# Shaping a minibinder against a TDP-43 N-terminal domain protein

The target is a TAR DNA-binding protein 43 (TDP-43) N-terminal domain-containing protein from Clupeocephala: MTECYIRVAEDENEEPMEIPSEEDGTVLLSTVAAQFPGACGLRYRSPVSQCMRGVRLVEGVLHAPESDWSNLVYVVNYPKGKIRSGSIGFI

The starting design is a 72-residue helical minibinder: PVPLEDVMDPELRRLYRRVRRRARRVARRFVRRVYQRLAYYLENYYQLSPAERRAYNQYLDRLLRRLARQAQ

Predicted complex (target, then binder):
């Protein structure tokens, strides 16, 4: 039985919450959204380049950016677009 | 729009009102996020499932309690 956690916050300078990963090392977006409703992804700051990077999301599954999640703080992304024809907008 | 009392229980609503009165002592960026997340909930309440509403209420409770701690 192996469970790991990733650290997730709404701002990189805020105290993070631990979100469980799956046995294969991935994280379900639905698991993030249970704690951060409306979440559509994650981002992080590269320790090498200091640039913000998106976390790969494929069919609702978030994949570690390198070989593992590396104890970084991941920041929640929320949708930011305007609603055109009854779609729901987020901030 | 859904009235505030319909989406928050009385305890959470009282907390919201209290911290709103003291919000000027809290970083503007965090206060803005609280308002944005609340506005989303109020605008989209009827499109959310009961489970999503419960998750959102738990989330809002965490957010408002953090705001209250910062406003002391």
């Amino acid at each position: 039985m192996t469970e790991c956690y990733i650290r997730v916050a709404e701002d990189e300078n805020e105290e993070p919450m631990e979100i469980p990963s799956e046995e294969d090392g991935t994280v379900l977006l639905s698991t993030v959204a249970a704690q951060f409703p409306g979440a559509c992804g994650l981002r992080y700051r590269s320790p090498v380049s200091q640039c913000m990077r998106g976390v790969r999301l494929v069919e609702g599954v978030l994949h570690a950016p390198e070989s593992d999640w590396s104890n970084l703080v991941y920041v929640v992304n929320y949708p930011k677009g305007k609603i055109r024809s009854g779609s729901i907008g987020f901030i | 729009p859904v009235p505030l009392e319909d989406v928050m229980d009385p305890e959470l609503r009282r907390l919201y009102r209290r911290v709103r009165r003291r919000a000027r002592r809290v970083a503007r960026r965090f206060v803005r996020r609280v308002y944005q997340r609340l506005a989303y909930y109020l605008e989209n309440y009827y499109q959310l499932s009961p489970a999503e509403r419960r998750a959102y209420n738990q989330y809002l409770d965490r957010l408002l309690r953090r705001l209250a701690r910062q406003a002391q």

Every structure and binding effect described here is computed, and none is measured.

The starting site combines an acidic loop, target E10, D11 and E14, with a neighboring surface around target Q35, P37 and Y78. The binder faces it with R29, R33 and R37 on helix 2, and Y56, Y59, R62 and R66 on helix 3. This design is the current lead until a mutant outperforms it.

## The acidic loop and the surface around target P37

If Q36R/Y56F/R65T were made, would you expect a stronger or weaker binder? Much weaker, by prediction. In the lead, Y56 rests against target P37, while Q36 and R65 have no steady partner. The mutant cannot be placed on the target with confidence, so its contacts are unknown. Phenylalanine keeps the ring and loses only the hydroxyl, so the old contacts offer no clear explanation.

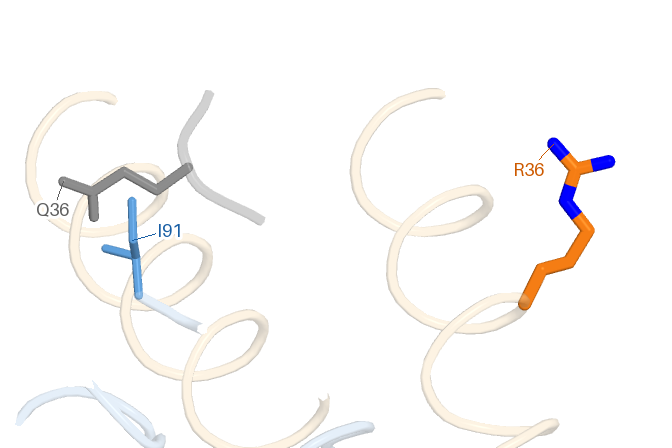
Q36R near target I91, with the old side chain in gray, the new one in orange and target residues in blue. These views use one predicted model apiece and draw its polar contacts as dashes; the text goes by what most predictions agree on, which may be fewer bonds.

Is Q36M/R37H worth pursuing for binding? No, it is predicted to bind far worse, with no reliable docking. Binder R37 hydrogen-bonds to the backbone of target P37 and lies against target Y78. Histidine is shorter and mostly uncharged, so it may miss both, although Q36M could also contribute.

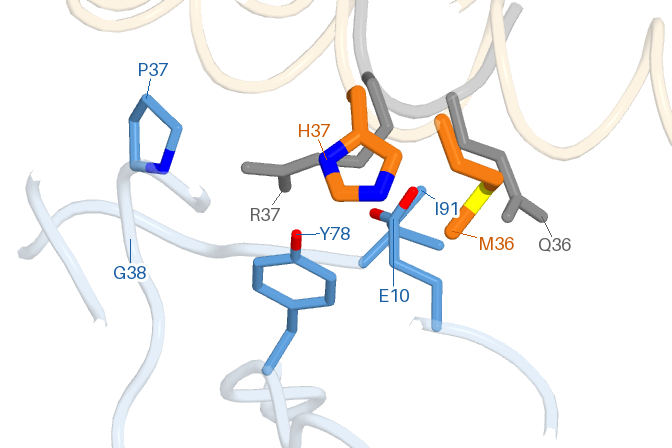
R37H and Q36M with target E10, P37, G38, Y78 and I91.

What happens to binding when the binder carries R33N/N44Q? It probably deteriorates sharply, and the binding mode becomes uncertain. R33 forms salt bridges with target E10 and E14, also touching E10 and hydrogen-bonding to its backbone. Asparagine has neither the charge nor the reach for that job. N44 has no steady contact in this lead, making R33N the likelier cause.

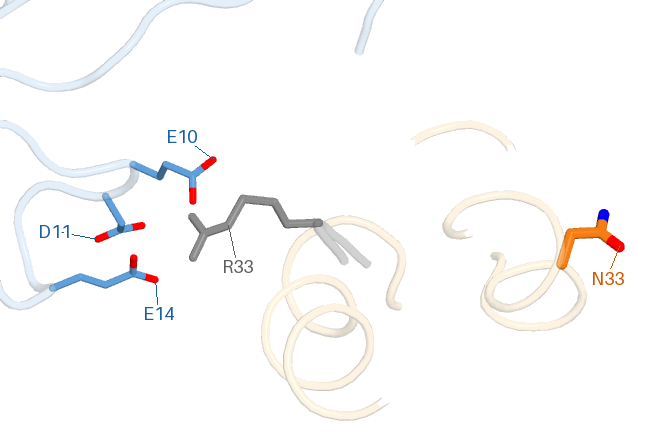
R33N with target E10, D11 and E14.

Is Q36Y/Y56L a stronger binder? No, it is modelled as weaker. Y36 only grazes target G81 and I83, and L56 just brushes the target P37 that tyrosine sat against. The binder shifts, losing R29's salt bridge to target D11 and R33's packing and backbone hydrogen bond at target E10. A flat aromatic ring may suit proline better than leucine does, but either swap could drive the shift.

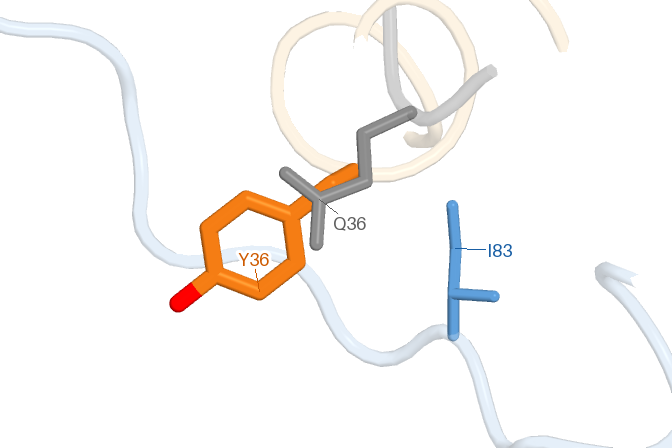
Q36Y with target I83.

How does R33H/Q36L/R37L affect binding strength? Predicted strength decreases steeply, and no dependable complex emerges. The mutant removes both the arginine pairing with target E10 and E14 and the one reaching target P37 and Y78. Less positive charge beside an acidic loop is a plausible cause, and leucine cannot donate R37's side-chain hydrogen bond.

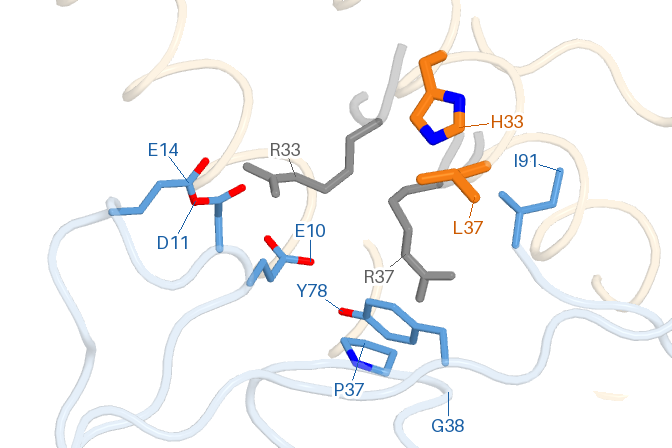
R33H and R37L with target E10, D11, E14, P37, G38, Y78 and I91.

What happens to affinity when R29H/Q47R is introduced? Computed affinity falls a long way, leaving the binder's position unresolved. R29 pairs with target D11, a salt bridge histidine is unlikely to keep. Q47, farther along helix 2, has no steady contact, but a new charge there could matter too.

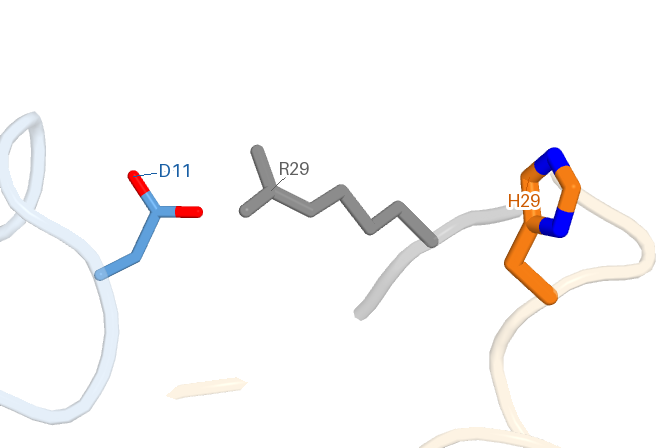
R29H with target D11.

Would R33K/R37Y make a stronger or weaker binder? The prediction is much weaker, without a trustworthy fit. Lysine keeps the charge facing target E10 and E14, but lacks arginine's broad hydrogen-bonding head. Tyrosine puts a stiff, neutral ring where R37 reaches the backbone of target P37. Arginine's shape may matter as well as its charge, though these swaps are not tested separately.

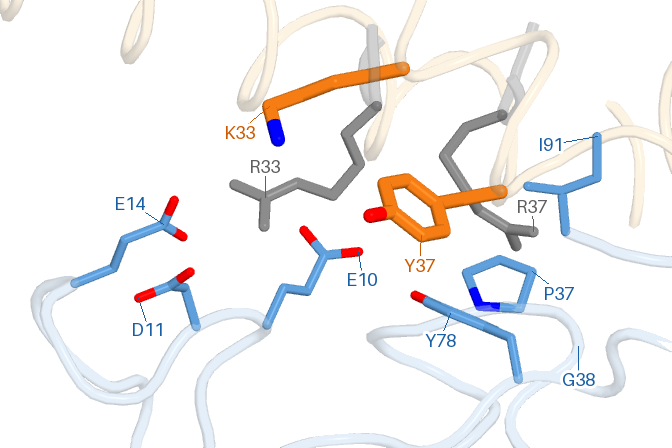
R37Y and R33K with target E10, D11, E14, P37, G38, Y78 and I91.

## The target's P79 to I91 stretch

Is Y40W/E43A/E52F worth pursuing? Yes, it is predicted to bind better. None of the original residues has a steady contact. Now W40 nestles against target P79, I83 and I88 and hydrogen-bonds to the backbone of target G81. F52, on helix 3, covers target P37, G38 and I91, while A43 only skims target K82.

The binder also shifts. N44 and Q47 meet target I83, with N44 hydrogen-bonding to its backbone. In exchange, R33 and R37 lose their backbone hydrogen bonds to target E10 and P37, and Y59 leaves target F36. Covering more nonpolar surface with large rings probably outweighs those losses, though no single swap can take the credit. This mutant becomes the current lead, and all three swaps carry forward.

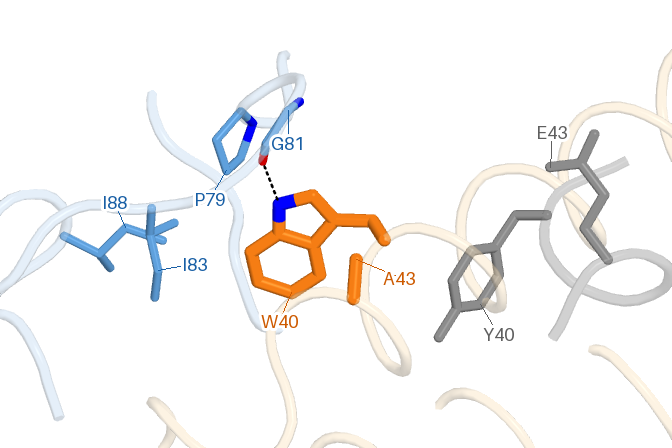
Y40W and E43A with target P79, G81, I83 and I88.

## Helix 3 and the loop before it

What happens to binding with Y59F/R62Q? It probably deteriorates severely, as no credible arrangement is found. In the current lead, Y59 lies against target E10 and P37 and hydrogen-bonds to target E10 and Y78. Phenylalanine lacks the hydroxyl for those bonds. R62 hydrogen-bonds to the backbone of target Q35, which the shorter glutamine may not reach.

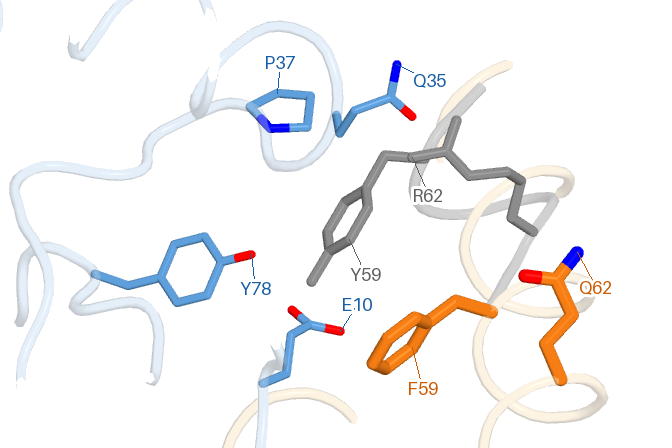
Y59F and R62Q with target E10, Q35, P37 and Y78.

Is Q47P/L48A a stronger binder? No, it is expected to be far weaker, and its placement is unreliable. Q47, at the end of helix 2, and L48, in the following loop, both lean on target I83. Alanine offers much less nonpolar surface than leucine, and proline may distort the helix end.

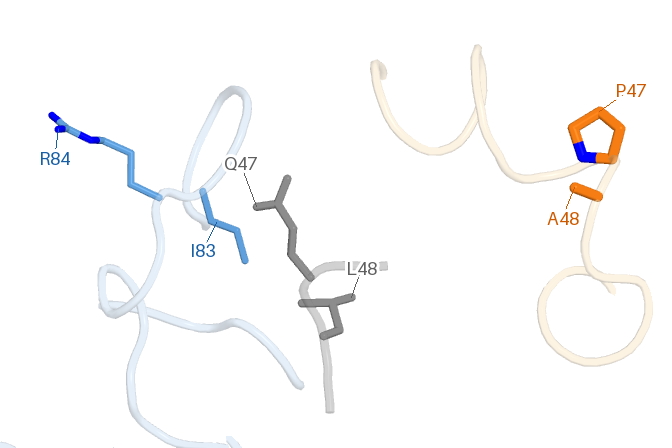
Q47P and L48A with target I83 and R84.

What does D9S/Y56F/Y59R do to binding strength? Modelled strength decreases greatly, with no settled binding mode. D9 sits in a loop without a steady target contact, whereas both tyrosines rest on target P37. Arginine might seem a natural partner for target E10, but it gives up the ring and hydroxyl that fit Y59 among target E10, P37 and Y78. That loss is a plausible cause, though Y56F also appears in an earlier poor mutant.

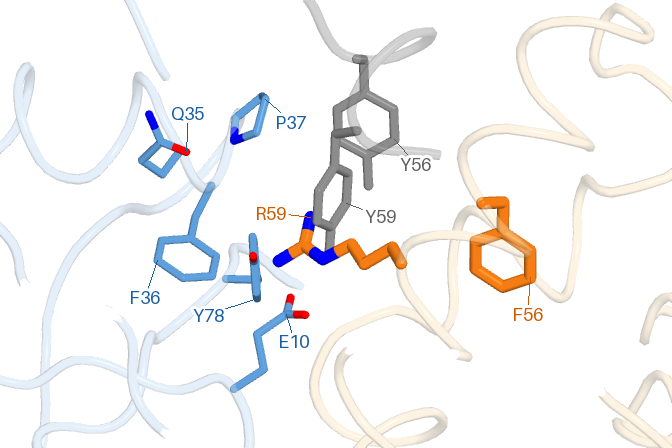
Y59R and Y56F with target E10, Q35, F36, P37 and Y78.

## The binder's N-terminal region

What happens to affinity when M8S/A23L is introduced? Predicted affinity rises. Neither position 8, in a loop, nor position 23, in helix 1, steadily touches the target before or after. Elsewhere, R37 gains a salt bridge with target E10 and W40 gains contact with target K80. R29 loses its bridge to target D11, so that pairing appears dispensable here, and R33 stops packing against target E10.

The swaps may subtly adjust the binder's own fold, but the contacts do not establish a cause. Both carry forward into the new current lead.

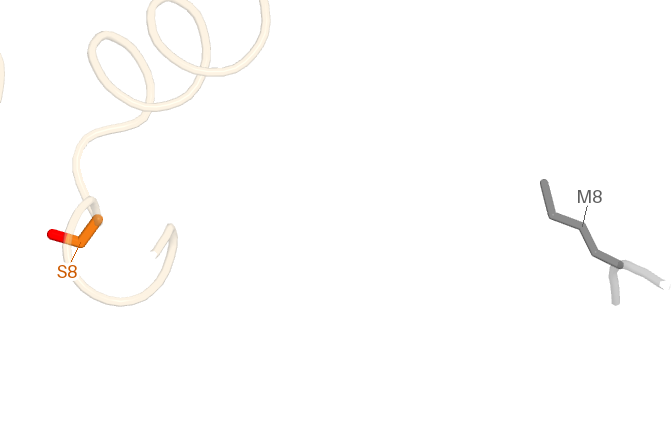
M8S, with no target residue close enough to be drawn.

## The contact faces of helices 2 and 3

If Q47Y/Y59L/R66Y were made, would the binder be stronger or weaker? Far weaker in the model, which cannot dock it convincingly. Q47 now only brushes target K82 and I83. Leucine cannot make Y59's hydrogen bonds to target E10 and Y78, and neutral tyrosine cannot replace R66's salt bridge with target E14. Either loss could weaken the hold on the acidic loop.

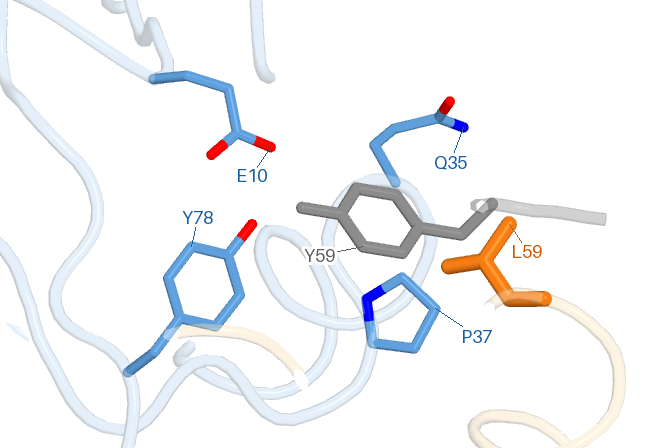
Y59L with target E10, Q35, P37 and Y78.

Is N44D/Q47L/R66T worth pursuing? No, predicted binding is much worse and the complex is poorly defined. N44 hydrogen-bonds to the backbone of target G81 and I83 and sits against target K82 and I83. Aspartate is similar in size, but its charged side chain cannot donate a hydrogen bond. Threonine also removes R66's charge opposite target E14, and whatever Q47L does to its light contact is hidden among these changes.

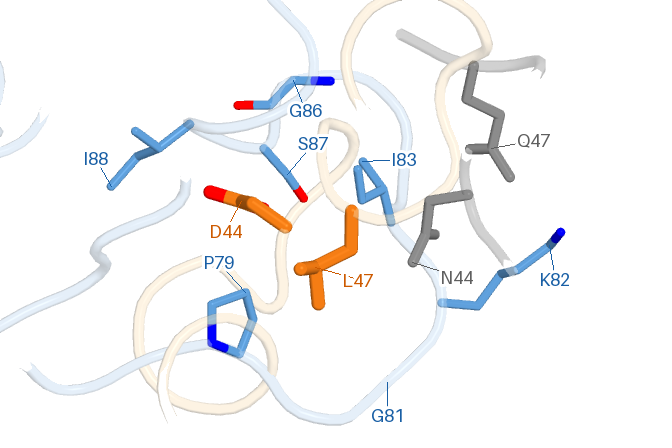
N44D and Q47L with target P79, G81, K82, I83, G86, S87 and I88.

What happens to binding with R37G/W40Y/Y59G? It probably deteriorates drastically, leaving no clear docked position. The glycines remove R37's salt bridge to target E10, its packing on target Y78, and all of Y59's side-chain contacts. They may also loosen both helices. Returning W40 to tyrosine shrinks the ring covering target P79, K80 and I83, and may break the hydrogen bond to target G81.

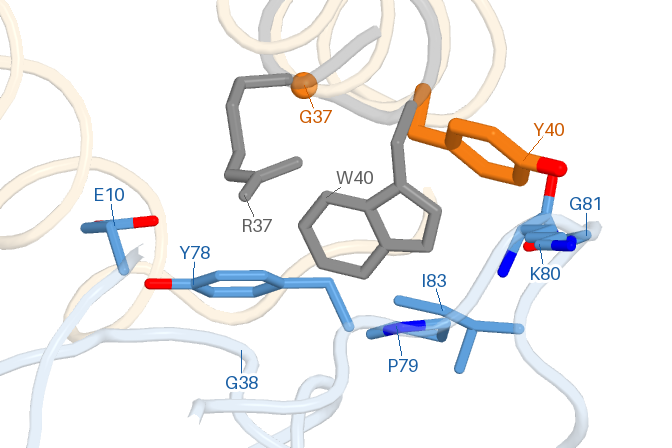
W40Y and R37G with target E10, G38, Y78, P79, K80, G81 and I83.

Is Q47F/L48V a stronger binder? No, it is computed to be much weaker, with an uncertain fit. Both positions border target I83. Valine may be too short to keep leucine's contact, and phenylalanine may crowd a spot that glutamine only grazes. Simply making this edge nonpolar does not seem to be enough.

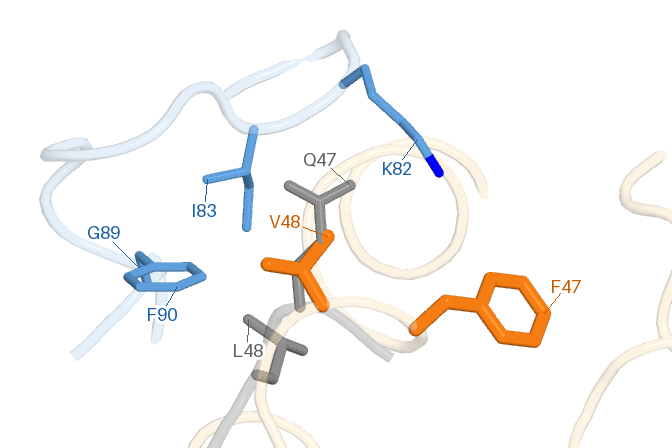
Q47F and L48V with target K82, I83, G89 and F90.

## What the target wants

The best design carries M8S/A23L/Y40W/E43A/E52F. It is predicted to bind far better than the start, with a confidently modelled interface.

Its sequence is: PVPLEDVSDPELRRLYRRVRRRLRRVARRFVRRVYQRLAWYLANYYQLSPAFRRAYNQYLDRLLRRLARQAQ

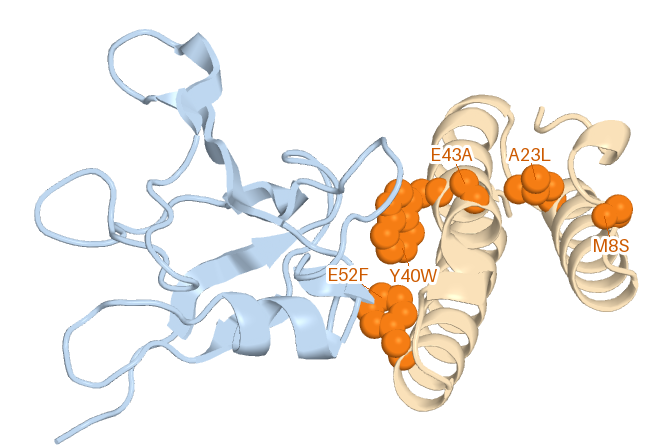
The whole final complex, with the target in pale blue, the binder in pale orange and side chains that differ from the start as orange spheres.

At the acidic loop, the predictions favor arginines: binder R33 and R66 pair with target E14, and binder R37 pairs with target E10 while resting on target Y78. Around target P37 they favor aromatic rings, F52, Y56 and Y59, with Y59's hydroxyl linking target E10 and Y78. Binder R62 reaches the backbone of target Q35.

Along target P79 to I83, they favor nonpolar bulk combined with backbone hydrogen bonding. Binder W40 supplies both, N44 bonds to target G81 and I83, and L48 covers target I83.

They argue against shortening or neutralizing those arginines, replacing Y59, making position 44 acidic, or trimming W40 or L48. Every mutant altered at position 36 or 47 also fares worse. Since swaps always come in groups, these are warnings about combinations more than verdicts on single residues. Both predicted gains come from changing positions with no steady target contact while keeping the residues that already have one.